# Mutations in a nanobody directed at the *Escherichia coli* effector NleG

The nanobody covers a surface of NleG (non-LEE-encoded effector NleG) made largely of loops, where exposed leucine and proline side chains lie among charged residues and accessible backbone groups. Every structure here is a model, and every statement about binding comes from prediction rather than measurement.

Target sequence: MLRNRILSALPGMGGRNSLQEKISECAFTVDIEKLQCPITLEQPEKGIFVKNSDGSDVCTLFDAAAFSRLTGEDLPHPLTREPITSSMIVSQEQCIYDQAKGNFVIK

Starting nanobody: QVQLQESGGGLVQPGGSLRLSCAASGDTSGFFLMGWYRQSPGKQRELVATINSGGKTYHVYSVKGRFTISRENAKNAWYLQMNSLKPEDTGVYYCHAMEDGRPESWGQGTQVTVSS

Structure prediction before any mutation:
């Protein structure tokens, strides 16, 4: 169980919880029908794209709140079981759908 | 507290089918996500399929259309029906479950080998 994290009201960044800051920067309103978060199994209202591994070009859509909770509990990536790093969290504009892979990819 | 036990693995030819079962000992009413992972030799454990308490399912692309996860309402059990099996499906299959505020639960694994 993760220890309780206290989020500061200060606007600074100081290296505190950089994953949560990256999630906030990259979250977007999902407007694409029939997309499913692997955590909630529902279509997210607010989504985030996360690379499946630090070196992977394949990205998975997650519900932003569910993913934020997962990282706050220090749990691994749901698909690959790899540690989650801030470099794996990408903006919506970096991803396009690849039909051959049935998933989103970095482009 | 909750213990998971897989069964139904084995050796099968390409194109064949297997049905994996996961039996849970204890109260599964708190599970919000149940599923299957697999681990091929020399690779990390990866997700195969999940089912939530509401009966919605998720399958990774490589198994979509061939594998089906299901859960029985009256039993502490969920299943993976695996059809049209390929050599790349070879690996140890682990059942998995999640509850709020508790550690993840894992089975010990069952071997699936797809070979001619």
């Amino acid at each position: 169980m993760l220890r309780n994290r206290i989020l500061s009201a200060l606007p600074g960044m100081g290296g505190r919880n950089s994953l949560q800051e990256k999630i906030s920067e990259c979250a977007f309103t999902v407007d694409i029908e029939k997309l499913q978060c692997p955590i909630t199994l529902e279509q997210p209202e607010k989504g985030i794209f996360v690379k499946n591994s630090d070196g992977s070009d394949v990205c998975t859509l997650f519900d932003a709140a569910a993913f934020s909770r997962l990282t706050g509990e220090d749990l691994p990536h749901p698909l690959t079981r790899e540690p989650i790093t801030s470099s794996m969290i990408v903006s919506q504009e970096q991803c396009i759908y690849d039909q051959a892979k049935g998933n989103f990819v970095i482009k | 507290q909750v213990q998971l036990q897989e069964s139904g693995g084995g050796l099968v030819q390409p194109g064949g089918s297997l049905r994996l079962s996961c039996a849970a000992s204890g109260d599964t009413s708190g599970f919000f996500l149940m599923g299957w992972y697999r681990q091929s030799p020399g690779k990390q454990r990866e997700l195969v399929a999940t089912i939530n308490s509401g009966g919605k399912t998720y399958h990774v692309y490589s198994v979509k259309g061939r594998f089906t996860i299901s859960r029985e309402n009256a039993k502490n059990a969920w299943y993976l029906q695996m059809n049209s099996l390929k050599p790349e499906d070879t690996g140890v299959y682990y059942c998995h479950a999640m509850e709020d505020g508790r550690p993840e639960s894992w089975g010990q694994g069952t071997q699936v080998t797809v070979s001619s």

Residues are numbered sequentially along each chain, not by an antibody scheme. At the start, the binder's CDR2 lies along the target's Q36–E42 loop, while its framework and CDR3 meet the target's P78–E82 stretch. Each step mutates the working design, meaning the best design so far, and is compared with it. All mutations are in the binder.

## Step 1: L33S+S53D+R102G

L33 in CDR1 rests against the target's L41, while S53 in CDR2 and R102 in CDR3 have no lasting target contact. The combination is predicted to improve binding and becomes the working design. None of the new residues touches the target consistently, but the binder's K56 now meets L41. The contacts do not clearly explain the gain or single out a mutation.

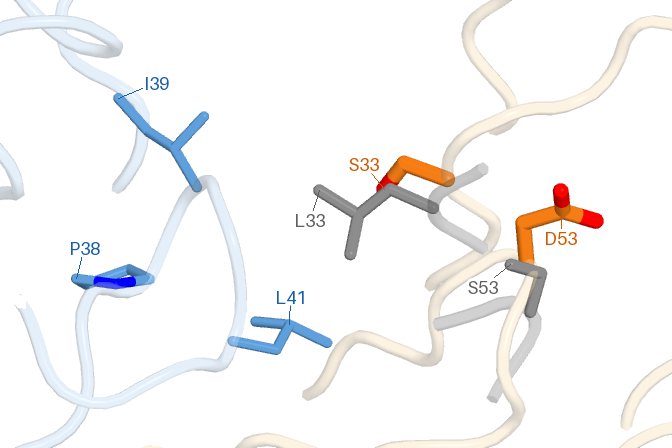
L33S and S53D near target P38, I39 and L41, with old side chains in gray, new ones in orange and target residues in blue. Each close-up shows one of several predicted models, with close polar atoms joined by dashes; the description keeps to bonds found in a majority of the models.

## Step 2: Y58M+D100F

Y58 in CDR2 lies against the target's Q36, P38 and L41, and D100 in CDR3 makes no regular contact. This variant is expected to be a stronger binder, and both mutations are carried forward. M58 keeps Q36 and P38 but loses L41. F100 settles against the target's helical R69 and E73, and the backbone of binder G101 hydrogen-bonds to E73. A phenyl ring can cover the aliphatic stems of charged side chains, which may account for the gain, although Y58M could also contribute.

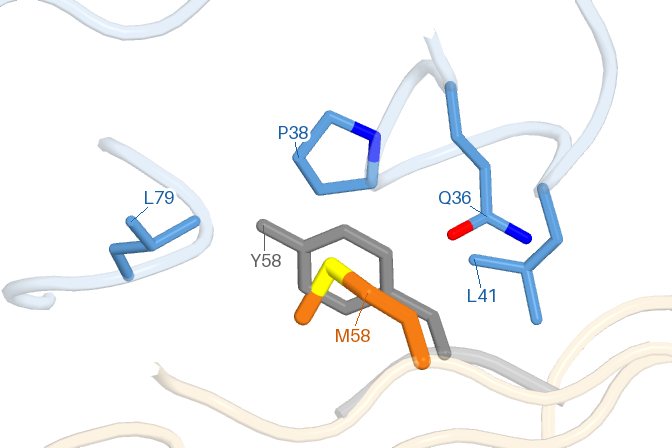
Y58M beside target Q36, P38, L41 and L79.

## Step 3: T50V+E104D

T50 in CDR2 grazes the target's P38 and L41. E104 in CDR3 leans on the target's L75 and forms a salt bridge with R81. Together, the mutations are predicted to impair binding severely, and no reliable complex emerges. Aspartate keeps the charge but is a methylene shorter and may not reach R81; the loss of the threonine hydroxyl could also matter.

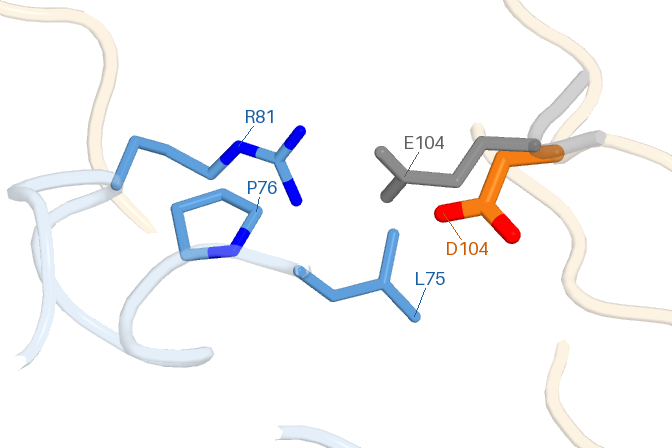
E104D near target L75, P76 and R81, with the variant overlaid on the earlier pose.

## Step 4: T57S+H96F

T57 in CDR2 hydrogen-bonds through its backbone to the target's Q36, and H96 in CDR3 only brushes the target's R81. A much weaker binder is expected, with no dependable placement on the target. Serine could make the same backbone bond, so the contacts offer no direct explanation. Altered CDR2 shape or crowding by the phenyl ring is possible.

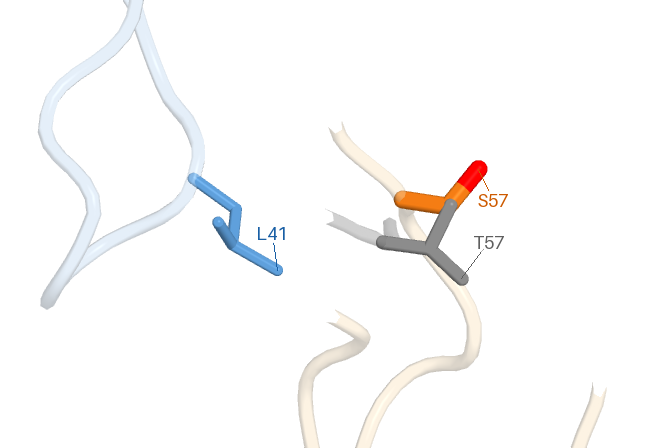
T57S with target L41.

## Step 5: I51V+E104D

I51 in CDR2 has marginal contact with the target's L41, while E104 joins target L75 and R81. The pair is predicted to impair binding sharply, leaving the binding mode uncertain. Each side chain loses just one carbon. E104D is shared with step 3, which casts suspicion on the shortened acid without isolating it.

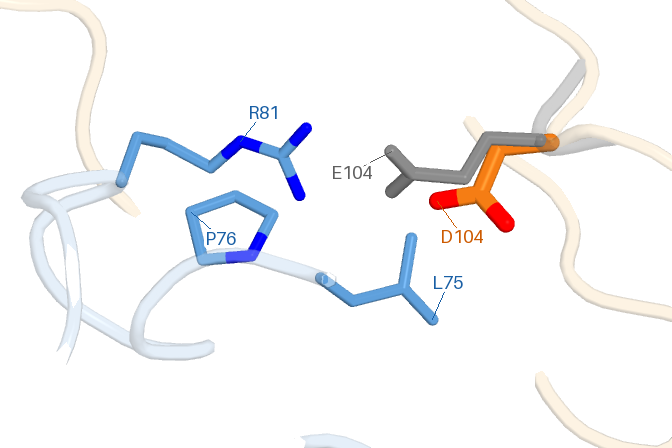
E104D overlaid on the earlier pose, beside target L75, P76 and R81.

## Step 6: I51M+E104Q

The same positions change: I51 at the edge of target L41, and E104 at target L75 and R81. The result is expected to be a far weaker binder, and the model finds no convincing pose. Glutamine has the reach of glutamate but no charge. Read alongside E104D, this suggests that both length and charge matter, though methionine may also disturb CDR2.

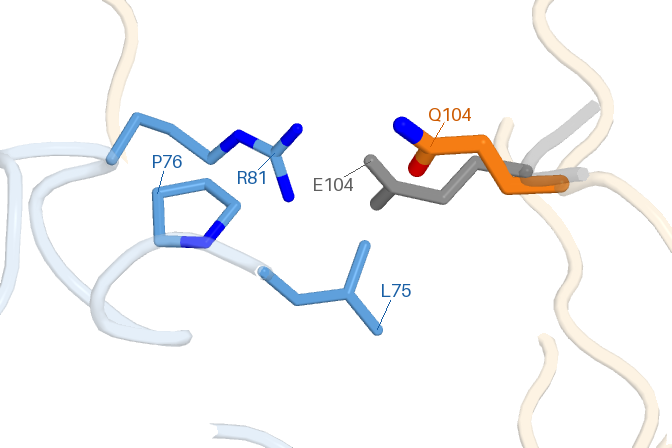
E104Q near target L75, P76 and R81, superimposed on the earlier pose.

## Step 7: I51W+K56I+T57I

In CDR2, I51 skims the target's L41, K56 forms a salt bridge with its E42, and the T57 backbone bonds to its Q36. These mutations are predicted to impair binding greatly, and the complex cannot be placed with confidence. Isoleucine cannot pair with E42, and a bulky tryptophan may distort the strand that presents these residues.

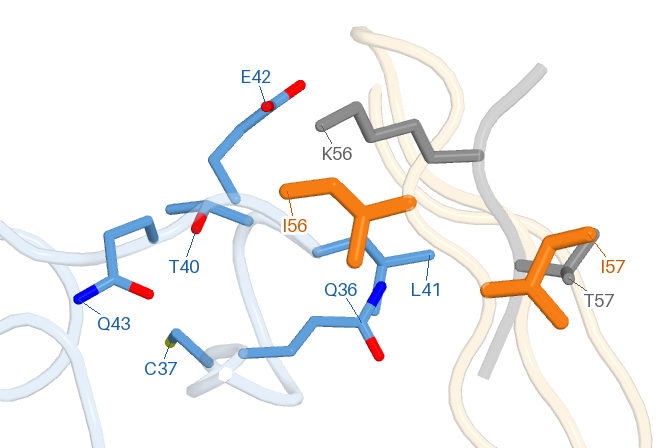
K56I and T57I overlaid on the earlier pose, along target Q36, T40, L41 and E42.

## Step 8: N52V+E104D

N52 in CDR2 hydrogen-bonds to the target's T40 backbone and to E42, and also touches L41. E104 pairs with the target's R81. The variant is expected to be a much weaker binder and has no trustworthy pose. Valine's side chain cannot form hydrogen bonds, so polar anchors may be compromised on both target loops at once.

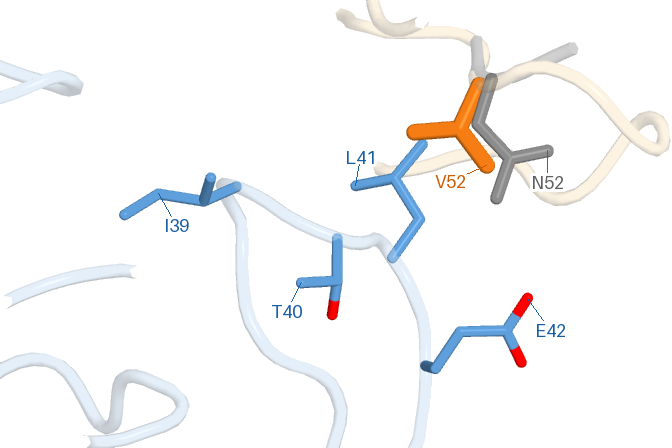
N52V beside target T40, L41 and E42, with the variant placed on the earlier pose.

## Step 9: T50N+N52D+G101S

T50 lightly touches target P38 and L41, N52 bonds to target T40 and E42, and the G101 backbone bonds to target E73. Binding is predicted to be heavily impaired, with no well-defined complex. Aspartate lacks the donor amide of asparagine and brings negative charge near E42. Serine may also restrict a CDR3 conformation that glycine allows.

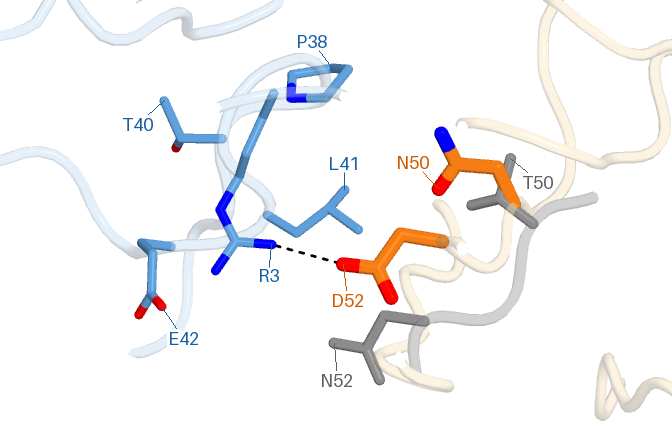
N52D and T50N near target P38, T40, L41 and E42.

## Step 10: M58P+F100E+G102R

M58 contacts the target's Q36 and P38, F100 covers its R69 and E73, and the binder's G102 has no steady partner. A far weaker binder is expected, and its position is unresolved. Proline may disrupt the CDR2 strand, while glutamate replaces a ring with an acid near E73. Arginine at 102 was compatible with the starting complex, making it a less obvious cause.

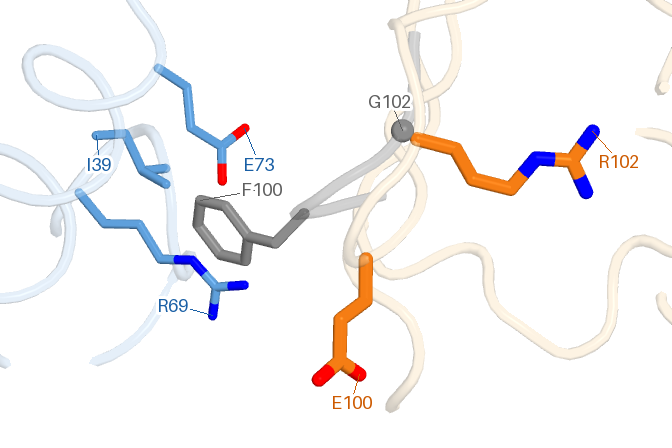
F100E and G102R superimposed on the earlier pose, near target I39, R69 and E73.

## Step 11: T50F+F100K

T50 sits at the fringe of target P38 and L41, and F100 lies on target R69 and E73. This change is predicted to impair binding severely, yielding no credible pose. Phenylalanine may be too large for position 50. Lysine could in principle pair with E73, but it lacks a flat nonpolar face and may be repelled by R69.

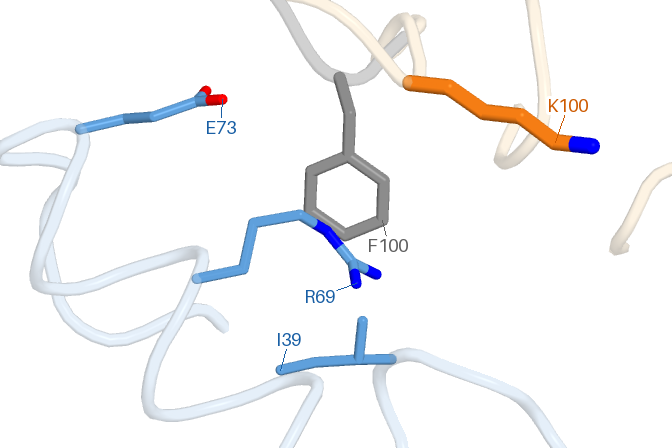
F100K with target I39, R69 and E73.

## Step 12: N52Q+F100S

N52 hydrogen-bonds to target T40 and E42, while F100 rests on target R69 and E73. The variant is expected to be a much weaker binder, without a settled binding mode. Glutamine's extra methylene may put the amide out of register, and serine is probably too small to cover the helix.

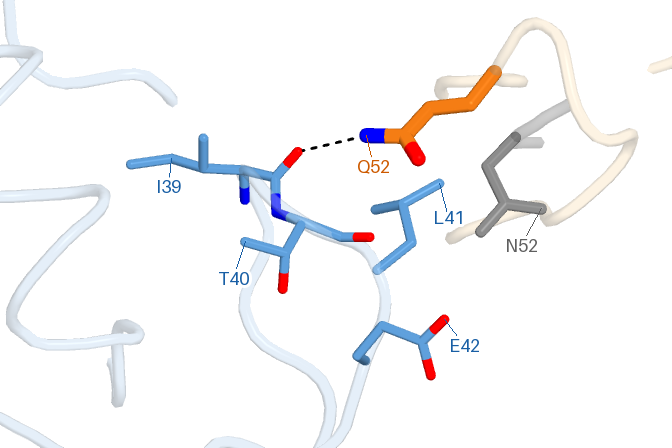
N52Q beside target I39, T40, L41 and E42.

## Step 13: F32L+E104L

F32 in CDR1 contacts the target's I39, and E104 engages its L75 and R81. The two mutations are predicted to impair binding strongly, and no reliable pose remains. Leucine at 104 might suit L75 but cannot form the salt bridge, which is a plausible cause. Leucine at 32 also offers I39 less surface.

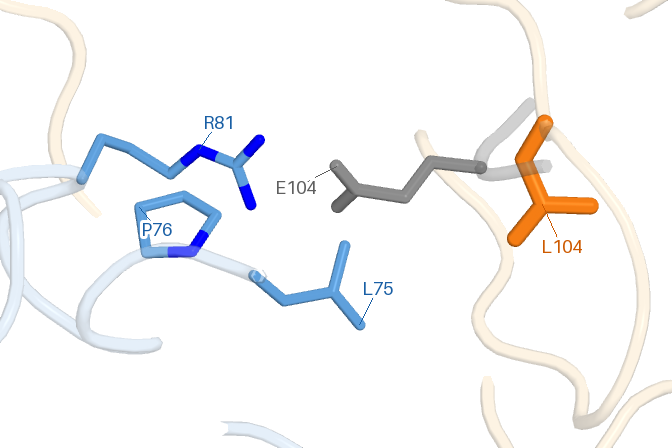
E104L near target L75, P76 and R81, overlaid on the earlier pose.

## Step 14: F32W+G101R

F32 touches target I39, and G101 makes its backbone bond to target E73. Predicted binding is essentially unchanged, so the working design stays as it is.

The contacts, however, shift toward the target's N-terminal segment. W32 keeps I39 and adds I6, A9 and L10. R101 gives up E73, hydrogen-bonds to the backbones of S8 and A9, and sits near the like-charged R69. Binder F100 trades R69 for S8 and A9, and binder D53 forms a salt bridge with target R5. The gains and losses appear to cancel.

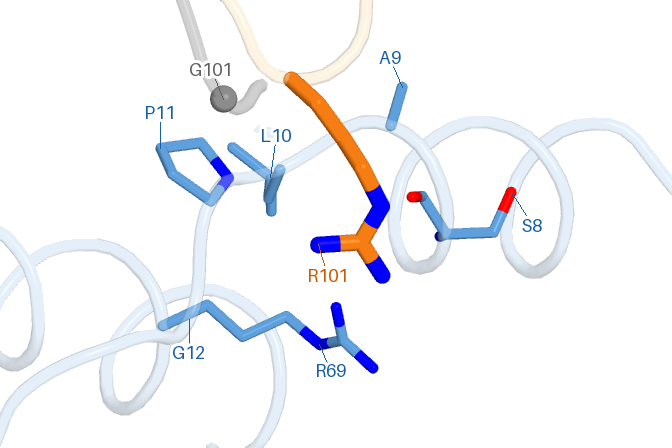
G101R near target S8, A9, L10 and R69, with the old binder overlaid on the new pose.

## Step 15: M58L+M98F

M58 lies on the target's Q36 and P38, and M98 in CDR3 only grazes its L75. The pair is predicted to improve binding and joins the working design. L58 contacts L41 as well as Q36 and P38, F98 sits firmly against L75, and binder F100 gains target I39. Closer fitting of nonpolar surfaces is the likely reason, although the two mutations cannot be credited separately.

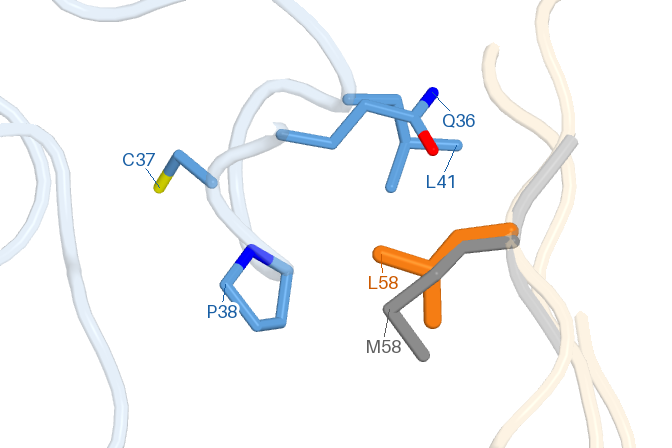
M58L against target Q36, C37, P38 and L41.

## Step 16: F32L+T50A+F98L

F32 now contacts target I39 and T40, T50 contacts L41, and F98 contacts L75. The variant is expected to bind about equally well and is not carried forward. A50 retains L41, but L32 only brushes I39, and L98 only brushes I39 and L75. Binder Y61 loses target K101, while N52 bonds to target E42 and F100 reaches L75, perhaps in compensation. That F32L is tolerated here points toward E104L as the problem in step 13.

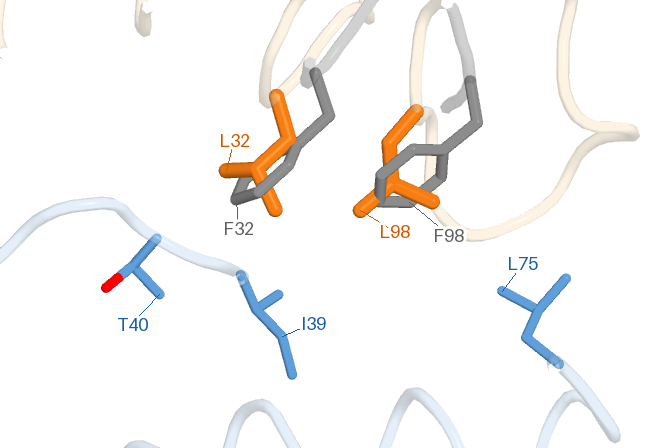
F32L and F98L near target I39, T40 and L75.

## Step 17: L58A+F98V+E104D

L58 covers target Q36, P38 and L41, F98 rests on target L75, and E104 meets both L75 and R81. A far weaker binder is expected, with no confidently modelled complex. Every side chain shrinks, which probably thins the nonpolar contact on both loops while straining the salt bridge.

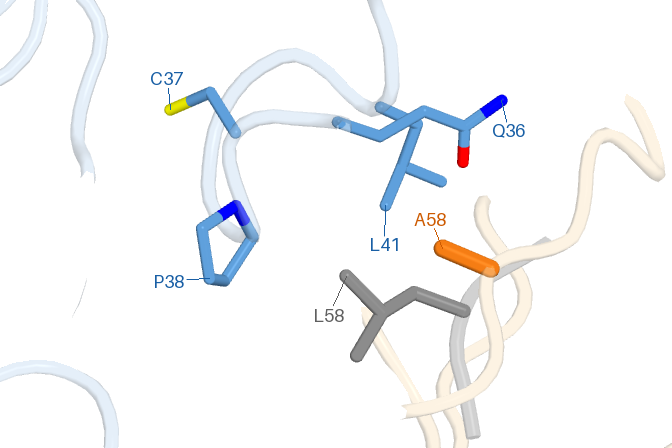
L58A beside target Q36, C37, P38 and L41.

## Step 18: N52D+G101E

N52 bonds to the target's T40 backbone and touches L41, and G101 bonds to the target's E73. These mutations are predicted to impair binding greatly, although a pose is still obtained. D52 keeps L41 but loses the T40 bond, and E101 exchanges the E73 bond for a salt bridge with R69. Binder K56 gains L41, but F32, F100 and E104 lose target I39, E73 and L75, respectively. The new salt bridge apparently cannot offset the lost hydrogen bonds and looser fit.

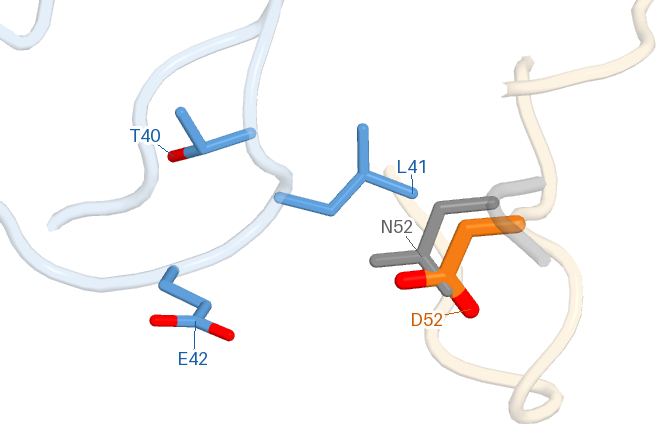
N52D with target T40, L41 and E42.

## Step 19: K56R+E104Y

K56 forms a salt bridge with target E42, and E104 forms one with target R81 while touching L75. The variant is expected to be a much weaker binder, and its pose is uncertain. Arginine preserves the charge at 56, whereas tyrosine removes it at 104 and adds bulk. E104Y is thus the likelier cause, though this remains an inference.

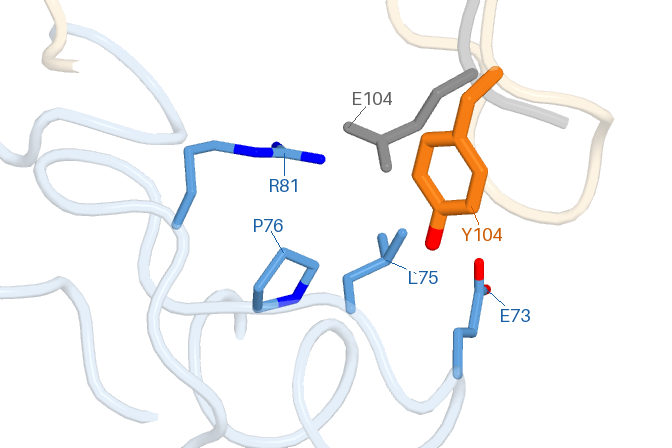
E104Y near target E73, L75, P76 and R81, superimposed on the earlier pose.

## The final design and what NleG favors

The best design is that of step 15, which carries L33S+S53D+Y58L+M98F+D100F+R102G relative to the start. It is expected to be a far stronger binder than the starting nanobody, and its interface is modelled with confidence.

Final nanobody: QVQLQESGGGLVQPGGSLRLSCAASGDTSGFFSMGWYRQSPGKQRELVATINDGGKTLHVYSVKGRFTISRENAKNAWYLQMNSLKPEDTGVYYCHAFEFGGPESWGQGTQVTVSS

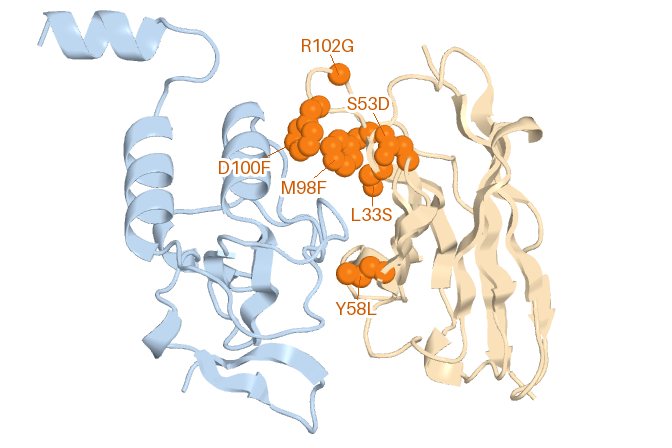
The final complex, with the target in pale blue, the binder in pale orange and the side chains that differ from the start as orange spheres.

The predictions favor nonpolar side chains set among closely matched polar anchors. They favor leucine at binder position 58 over target Q36, P38 and L41, and phenylalanine at 100 across target I39, R69, L70 and E73. Phenylalanines at 32 and 98 cover target I39 and L75, with leucine tolerated in one combination. Position 50 appears to suit a small residue, threonine or alanine.

The favored anchors are binder N52 at the target's T40 backbone, K56 at E42, and E104 at R81, supported by backbone bonds from T57 to Q36 and from G101 to E73. The binder's framework, never mutated here, completes the interface: Y37 and L47 bond to the backbones of target P78 and L79, Y37 and W106 meet R81, Q44 meets E82, and Y61 meets target K101 and G102.

The predictions disfavor replacing E104 or N52, even with close relatives, as well as charged or small polar residues at 100 and proline or alanine at 58. Variants altering I51, K56 or T57 also fare poorly. Because every mutation comes with at least one other, these preferences rest on patterns across steps rather than on isolated effects.